# Substitutions in a nanobody against a penicillinase repressor

Target, the penicillinase repressor from Erysipelotrichaceae: MKVSHLTKRENEIMEIFWQSEKPLSSNDICLEAPHISKNTVQAVIRKLLSMNFIEIAGLGYNKNALTREFSPCISQAEYFDNFLVRDTSFELAANFIRRTEDINELEQLEELIRERKEAL

Starting nanobody: EVQLVESGGGLVQAGGSLRLSCAASGFISSSYDLTWYRQAPGKEREWVAAIVADDQTLYADSVKGRFTISRDNSKNTVYLQMNSLKPEDTAVYYCNVAIYVDNEPASQYWGQGTQVTVSS

The predicted pose of the binder on its target:
């Protein structure tokens, strides 16, 4: 399945969703990116929903109004994997391993490698 | 224009079950969400279960695995099956219909509520 490239504005908004640990409303996006008008945020969210990049994942109050909250359907890694060639993907993984200071991340990667090797 | 009438509340012992009903009247031609909210004395109203957009169900963490929302379109009725009830589920339960334009809230309708009391 082919995934269309995000525009600059769409990517800005998707990055806010990908960085969040919880569902966000359109008002939450506006607060995080005050340079983007409310109308633009609404239009981008509509398009991201139609592309299945985000889904409705919660409900909340915003003042006296109910509001839908959204979360990504695909990870940022999955998005970029659609456009990267295999050599670039390997280089990105190697660079991450070289720069990380978190031994727990290295242990998690080591386990993934072990599991994948056993499944081959 | 949309009228909602809840029923099925009452007194039940902890561990018991209740099924709430919300009969809707009126016609809705726009996208909408069906939500059960609750409000305990001295607390803010909180959502507990919802059917959003195209039959996607959402549950608050406090009720996952215990409550089930469903609907019967032939009867214009939404249900909340509440199992394994706890004293902290004691509240007035409200049915809500929220109408959306471009995934933004436009209007909403509330029922008058039905009391659920869970004794220890």
């Amino acid at each position: 399945m082919k995934v269309s490239h995000l525009t600059k504005r769409e990517n800005e908004i998707m990055e806010i969703f990908w960085q969040s640990e919880k569902p966000l409303s359109s008002n939450d996006i506006c607060l995080e990116a005050p340079h983007i008008s409310k109308n633009t945020v609404q239009a981008v969210i509509r398009k991201l929903l139609s592309m299945n990049f985000i889904e409705i994942a919660g409900l909340g109050y915003n003042k006296n109004a109910l509001t839908r909250e959204f979360s990504p359907c695909i990870s940022q890694a999955e998005y970029f994997d659609n456009f990267l060639v295999r050599d670039t993907s390997f280089e990105l993984a190697a660079n991450f391993i070289r720069r990380t200071e978190d031994i727990n991340e290295l242990e998690q990667l080591e386990e993934l490698i072990r599991e994948r090797k056993e499944a081959l | 224009e949309v009228q909602l009438v809840e029923s099925g509340g009452g007194l039940v012992q902890a561990g018991g079950s209740l099924r709430l009903s919300c009969a809707a009247s009126g016609f809705i031609s726009s996208s909408y969400d069906l939500t059960w909210y609750r409000q305990a004395p001295g607390k803010e109203r909180e959502w507990v279960a919802a059917i959003v957009a195209d039959d996607q169900t959402l549950y608050a963490d406090s009720v996952k695995g215990r409550f089930t929302i469903s609907r019967d379109n032939s009867k214009n009725t939404v249900y909340l099956q509440m199992n394994s009830l706890k004293p902290e589920d004691t509240a007035v339960y409200y049915c809500n219909v929220a109408i959306y334009v471009d995934n933004e809230p436009a209007s909403q309708y509330w029922g008058q509520g039905t009391q659920v009391t869970v004794s220890s």

Residues are numbered sequentially along each chain, not by an antibody scheme. All structures and binding outcomes here were predicted, with no experiment behind them.

The target site combined helical residues (Ser26, Gln42, Arg46) with strand residues (Ile56 to Leu59, Tyr61, Leu66, Arg68, Phe70). The nanobody's CDR2 and framework lay against the strands, while CDR3 also reached the helices. Binder Asp33 and Asp102 formed salt bridges with target Arg68 and Arg46, respectively. Each mutant was built on and compared with the baseline, the best design so far.

## p.Tyr32Trp/p.Asn103Tyr/p.Glu104Gln

With these substitutions, predicted binding went down. In CDR3, Asn103 had hydrogen-bonded to target Arg68 and packed on Phe70, while Glu104 had bonded to target Ser26. Tyr32 in CDR1 had no steady contact. The mutant could not be placed reliably, so the cause remained open.

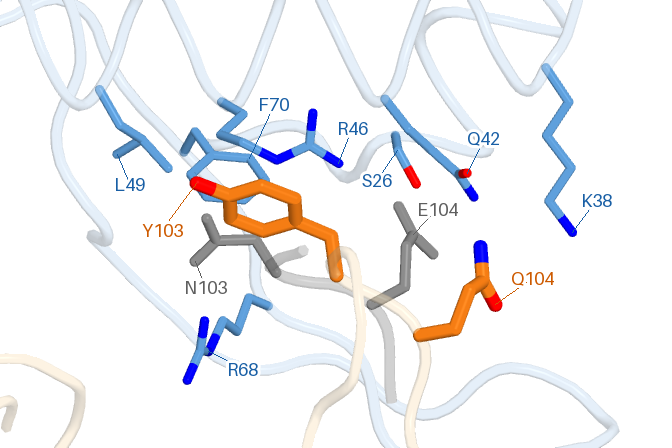
p.Asn103Tyr/p.Glu104Gln near target Ser26, Gln42, Arg68 and Phe70, with old side chains gray, new ones orange and target residues blue. The close-ups each come from a single predicted structure, whose polar contacts are dashed; the discussion ignores those that don't recur across predictions.

## p.Asp33Ser/p.Asp102Thr

This mutant was expected to bind far less avidly than the baseline, and its position on the target was uncertain. It removed the carboxylates paired with target Arg68 and Arg46. Losing both salt bridges together may have left the loops poorly anchored.

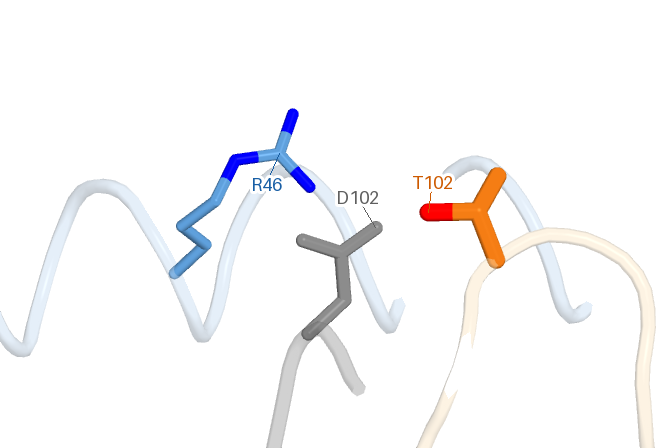
p.Asp102Thr beside target Arg46, with the mutant laid onto the baseline pose.

## p.Tyr32Phe/p.Tyr100Asn/p.Glu104Asp

Given these substitutions, the binder was predicted to bind worse. Asn100 replaced a CDR3 ring that had packed on target Arg68, Asp104 shortened the side chain that had reached target Ser26, and Phe32 dropped a hydroxyl. No dependable pose emerged to show which mattered.

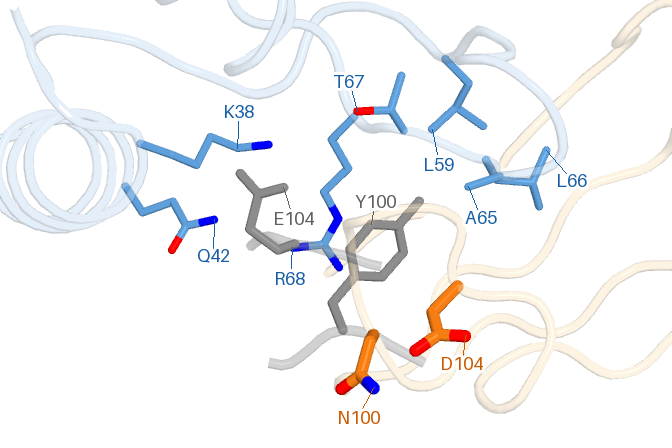
p.Tyr100Asn/p.Glu104Asp, laid onto the baseline pose near target Gln42, Leu66 and Arg68.

## p.Asp102Thr/p.Asn103Asp

For this CDR3 pair, computed binding went up, and the mutant became the baseline. Thr102 traded the salt bridge to target Arg46 for a hydrogen bond, packed on Gln42, Ile45 and Arg46, and bonded through its backbone to Arg68. Asp103, where Asn had contacted target Arg68 and Phe70, kept both neighbors, added hydrogen bonds to Ser26 and Gln42, and paired backbone to backbone with Arg68.

Threonine offers both a hydroxyl and a methyl group, and aspartate is a strong hydrogen-bond acceptor. Together they seem to have seated the loop between helices and strand, outweighing the loss of binder Glu104's earlier contacts and Tyr37's packing on target Leu66.

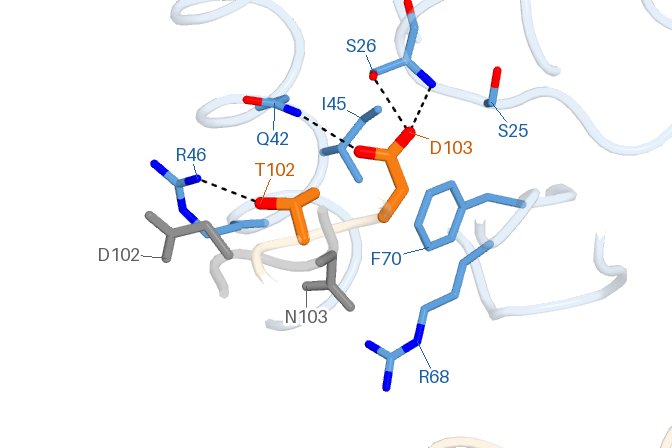
p.Asp102Thr/p.Asn103Asp among target Ser26, Gln42, Ile45, Arg46, Arg68 and Phe70.

## p.Asp33Ser/p.Leu58Phe

With these substitutions, predicted binding rose sharply, and both were carried forward. In CDR2, Leu58 had covered target Gly58 and Leu59, whereas Phe58 spanned Ile56 through Leu59. A flat ring plausibly suits a strand whose alanine and glycine leave the backbone exposed. Ser33 replaced the salt bridge to target Arg68 with a hydrogen bond, and binder Tyr32 gained a backbone bond to that arginine.

The baseline now held both Ser33 and Thr102, which had fared badly together in the starting design. Their effect evidently depended on the surrounding residues.

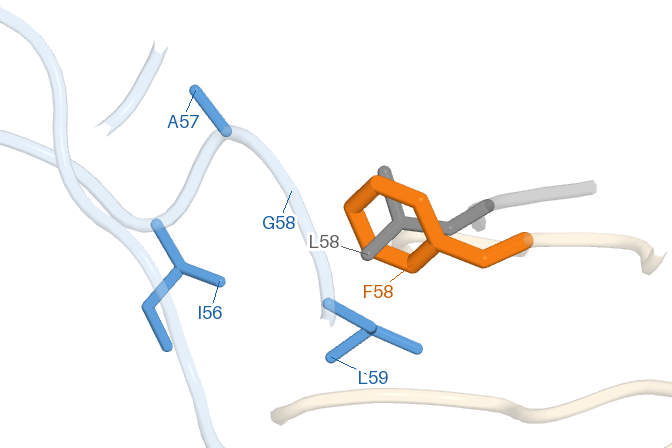
p.Leu58Phe against target Ile56, Ala57, Gly58 and Leu59.

## p.Thr102Trp/p.Glu104Asp

This mutant was expected to bind much less avidly, and it found no convincing placement. Tryptophan may have been too large for the space Thr102 filled against target Gln42, Ile45 and Arg46. The shorter Asp104 may also have missed target Lys38, by then the salt-bridge partner of Glu104.

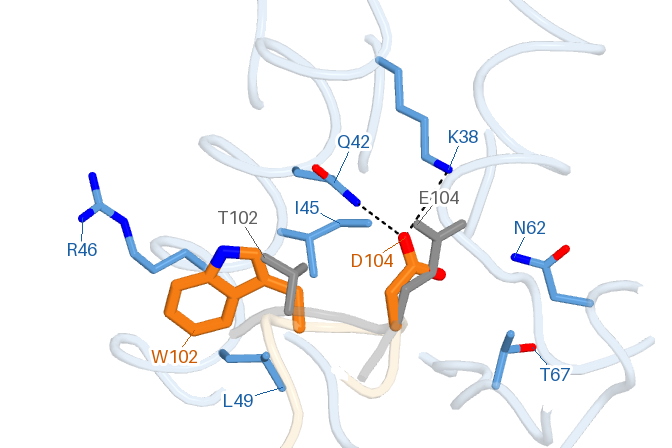
p.Thr102Trp/p.Glu104Asp near target Lys38, Gln42, Ile45 and Arg46.

## p.Ser33Tyr/p.Thr102Asn/p.Gln108Asn

Given this trio, the binder was predicted to bind far worse. Tyr33 kept a hydrogen bond to target Arg68 and packed on it, but binder Tyr32 and Tyr100 lost their contacts with that arginine. Asn102 touched only target Gln42, giving up Ile45 and Arg46. In CDR3, Asn108 lost the bond Gln108 had made to the backbone of target Asn64, probably for lack of reach.

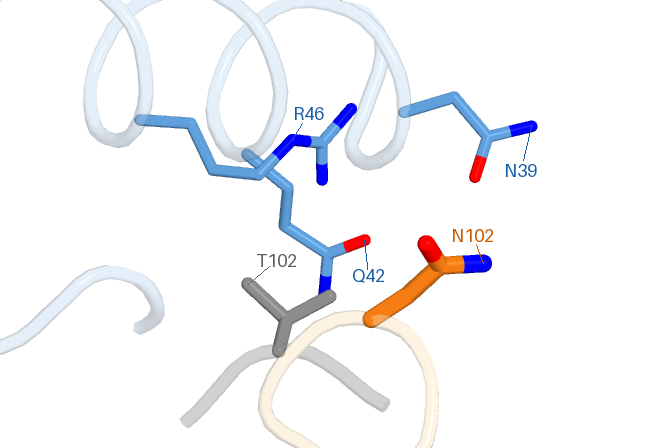
p.Thr102Asn near target Asn39, Gln42 and Arg46, with the baseline laid onto the mutant pose.

## p.Tyr100Phe/p.Asp103Tyr

For this pair, computed binding fell steeply, leaving no trustworthy pose. Phe100 lacked the hydroxyl with which Tyr100 had bonded to the backbone of target Leu66. Tyr103 put a bulky ring where a compact carboxylate had bonded to target Ser26 and Gln42. Either change could have unseated CDR3.

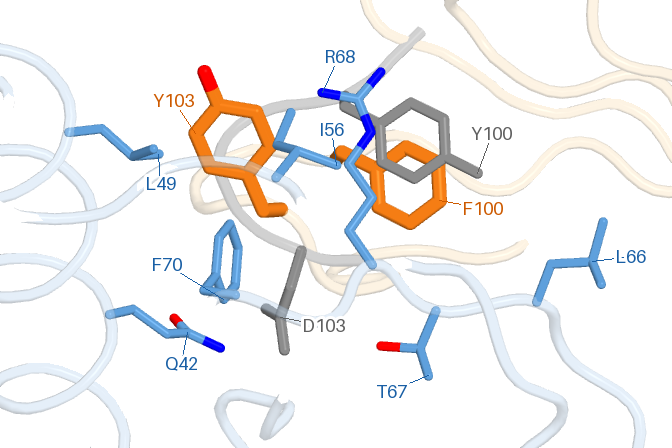
p.Tyr100Phe/p.Asp103Tyr near target Gln42, Leu66, Arg68 and Phe70.

## p.Tyr32Asp/p.Ile99Arg

With these substitutions, predicted binding stayed about the same, and the baseline was retained. Asp32 only grazed target Arg68, but binder Ser31 picked up a backbone bond to it, perhaps replacing the one from Tyr32. Position 99 in CDR3 made no steady contact as either residue.

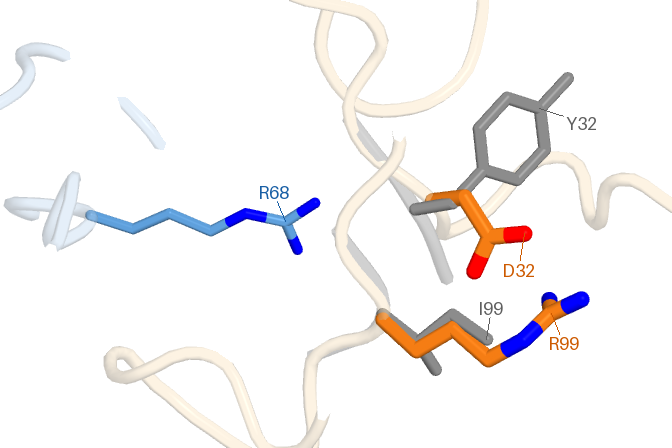
p.Tyr32Asp/p.Ile99Arg, shown with target Arg68.

## p.Phe58Met/p.Tyr100Asp

This mutant was expected to bind far less avidly than the baseline. Met58 reached target Gly58 and Leu59 but not Ile56 or Ala57. Asp100 gave up tyrosine's bond to target Leu66 and its packing on Arg68, forming instead a salt bridge with Arg46 and a backbone bond to Arg68. Binder Tyr32 and Ser33 also lost their bonds to that residue. New charge pairing apparently could not make up for these losses.

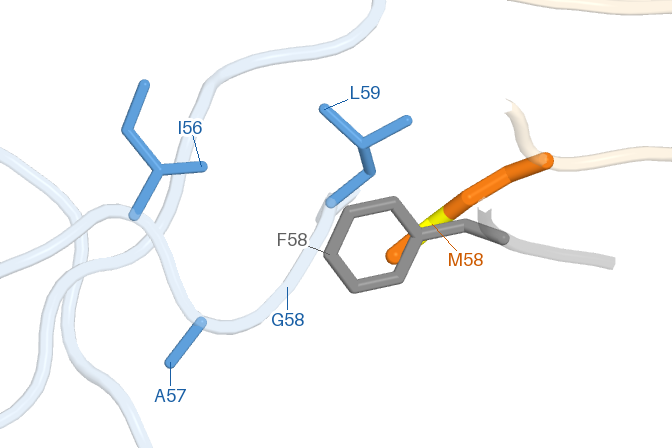
p.Phe58Met against target Ile56, Ala57, Gly58 and Leu59.

## p.Tyr32Lys/p.Tyr100Phe

Given these substitutions, the binder was predicted to bind much worse. Phe100 still packed on target Arg68 and also touched Thr67, but the hydrogen bond to Leu66 was gone. Lys32 lost the backbone bond to target Arg68 and brought a like charge into its vicinity. The missing hydroxyl and charge repulsion were both plausible causes.

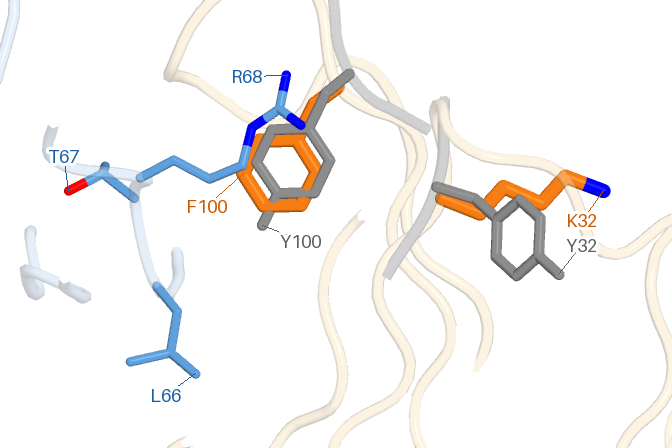
p.Tyr32Lys/p.Tyr100Phe near target Leu66, Thr67 and Arg68.

## p.Thr35Tyr/p.Tyr100Trp

For this pair, computed binding dropped heavily, and the complex could not be modelled with confidence. Thr35 in CDR1 had packed on target Leu66, and Tyr100 had bonded to its backbone. Enlarging both side chains may have crowded that part of the strand.

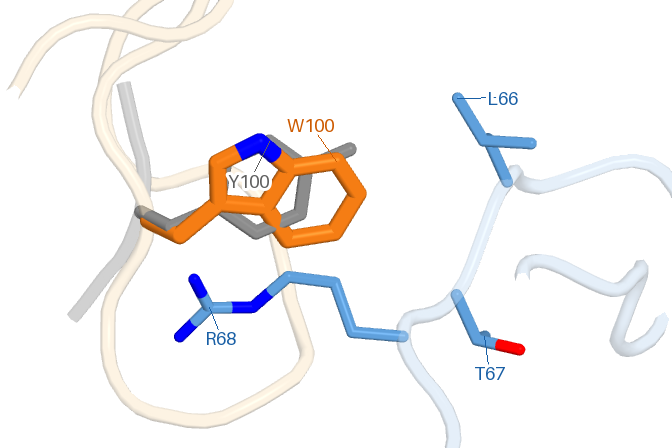
p.Tyr100Trp beside target Leu66, Thr67 and Arg68.

## p.Thr102Asp/p.Asp103Gly/p.Pro105Val

With these CDR3 substitutions, predicted binding went far down, and no clear pose remained. Asp102 restored the starting residue, while Gly103 removed the side chain that had bonded to target Ser26 and Gln42. Val105 replaced a proline resting on target Ala65. Introducing glycine and removing proline may also have loosened the loop.

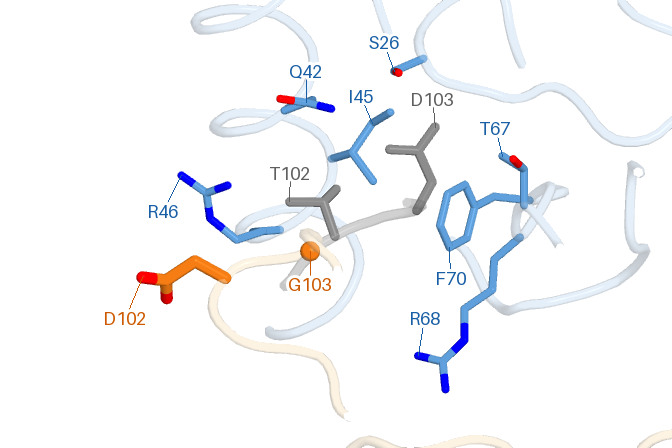
p.Thr102Asp/p.Asp103Gly, laid onto the baseline pose near target Ser26, Gln42, Arg46 and Arg68.

## p.Ser31Thr/p.Asp103Ile

This mutant was expected to bind much less avidly, with its placement unresolved. Thr31 in CDR1 kept a hydroxyl where serine had bonded to target Arg68. Ile103 was the more drastic change, since a hydrocarbon side chain cannot accept hydrogen bonds from target Ser26 or Gln42.

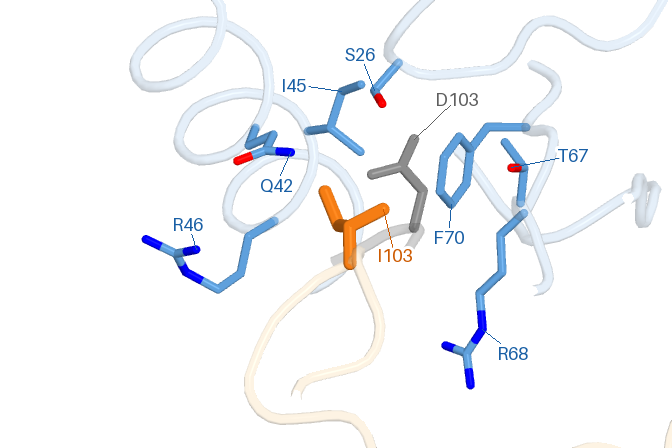
p.Asp103Ile among target Ser26, Gln42, Arg68 and Phe70.

## p.Phe58Val/p.Asp103Thr/p.Pro105Ser

Given this trio, the binder was predicted to bind far worse, and it had no reliable pose. Val58 was probably too small to span target Ile56 to Leu59. Thr103 was polar but lacked aspartate's charge and reach, and Ser105 replaced the proline on target Ala65. Their effects could not be separated.

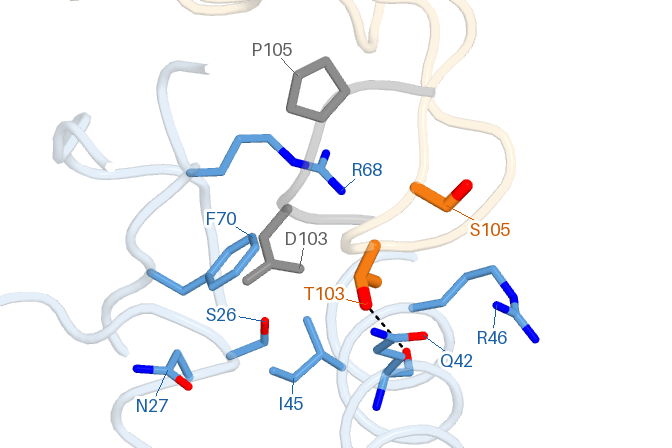
p.Asp103Thr/p.Pro105Ser, shown with target Ser26, Gln42, Arg68 and Phe70.

## p.Ser33Tyr/p.Phe58Leu/p.Val101Asp

For this set, computed binding went down. Leu58 touched only target Leu59, and Tyr33 packed on Arg68 without serine's hydrogen bond. In CDR3, Asp101 turned valine's packing on target Arg46 into a salt bridge, and framework contacts shifted. Once more, an added charge pair did not appear to offset reduced coverage of the strand.

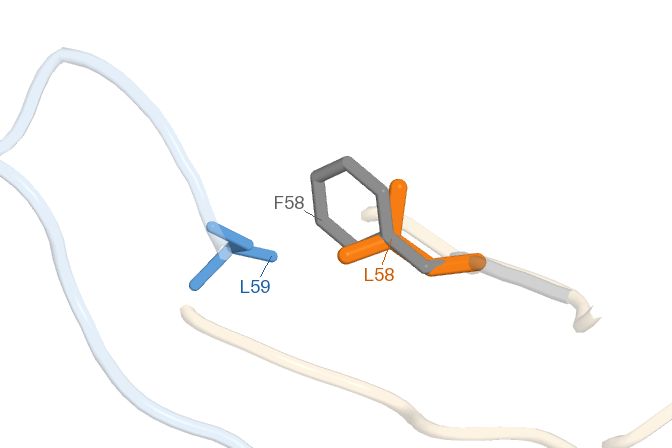
p.Phe58Leu beside target Leu59, with the baseline laid onto the mutant pose.

## p.Ser31Asp/p.Ala53Pro/p.Pro105Val

With these substitutions, predicted binding went up, and the mutant became the baseline. Asp31 turned a hydrogen bond to target Arg68 into a salt bridge. Pro53 in CDR2 packed on the same arginine, which alanine had scarcely reached. Val105 rested on target Ala65 as proline had. The gain plausibly came from enclosing Arg68 more fully, though no substitution was tested alone.

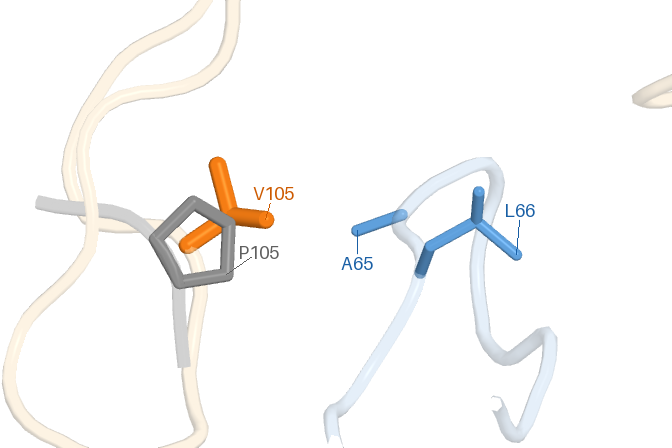
p.Pro105Val beside target Ala65 and Leu66.

## p.Tyr100Glu/p.Asp103Thr

This mutant was expected to bind far less avidly than the baseline, and its docking was uncertain. Glu100 removed the ring that had packed on target Leu66 and Arg68, along with the hydroxyl bonded to Leu66. Thr103 removed the carboxylate at target Ser26 and Gln42. CDR3 may thus have lost two anchors at once.

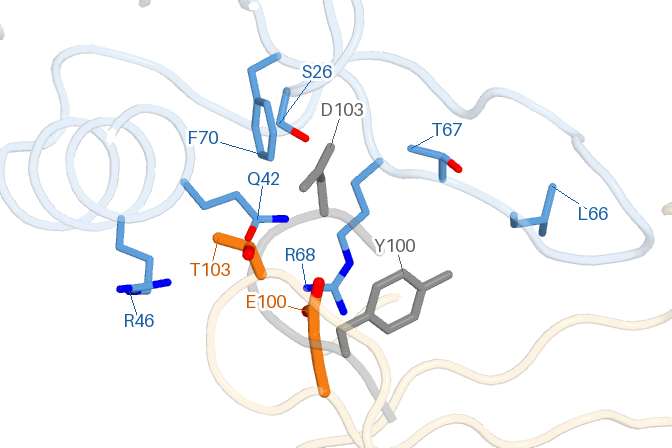
p.Tyr100Glu/p.Asp103Thr, laid onto the baseline pose near target Ser26, Gln42, Leu66 and Arg68.

## The best design

Final sequence: EVQLVESGGGLVQAGGSLRLSCAASGFISSDYSLTWYRQAPGKEREWVAAIVPDDQTFYADSVKGRFTISRDNSKNTVYLQMNSLKPEDTAVYYCNVAIYVTDEVASQYWGQGTQVTVSS

The best design carried p.Ser31Asp/p.Asp33Ser/p.Ala53Pro/p.Leu58Phe/p.Asp102Thr/p.Asn103Asp/p.Pro105Val. It was predicted to bind far better than the starting nanobody, with a confidently modelled interface.

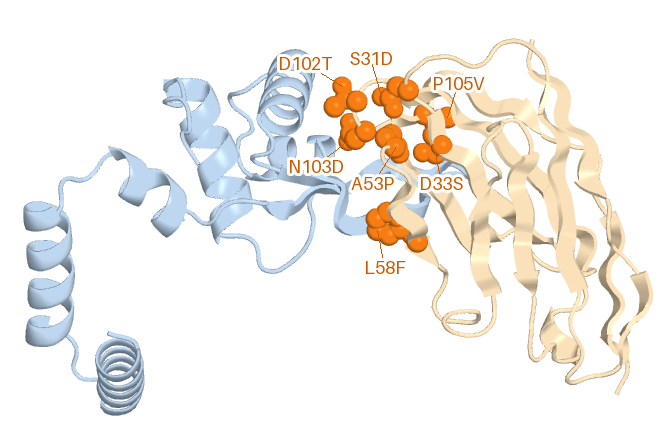
The final complex, with the target pale blue, the binder pale orange and side chains that differ from the start as orange spheres.

## What the predictions favor

The predictions favor surrounding target Arg68 with varied partners: an acid at binder position 31, a small hydroxyl at 33, and packing from Pro53 and Tyr100. Tyrosine at 100 also bonds to the backbone of target Leu66, and every mutant that replaced it fared worse.

At the target helices, they favor compact CDR3 residues: Thr102 against Gln42, Ile45 and Arg46, and Asp103 bonded to Ser26 and Gln42. Binder Glu104 adds a salt bridge to target Lys38, and Gln108 reaches the Asn64 backbone. Along target Ile56 to Leu59, they favor an aromatic ring at binder position 58, with framework Trp47 and Tyr37 covering the adjoining surface.

They disfavor bulky rings at binder positions 33, 35, 102 and 103, smaller or non-aromatic residues at 58, and salt bridges gained at the expense of packing and hydrogen bonds. Because every mutant combined substitutions, these preferences are inferences, and one that fared poorly in one combination could still suit another.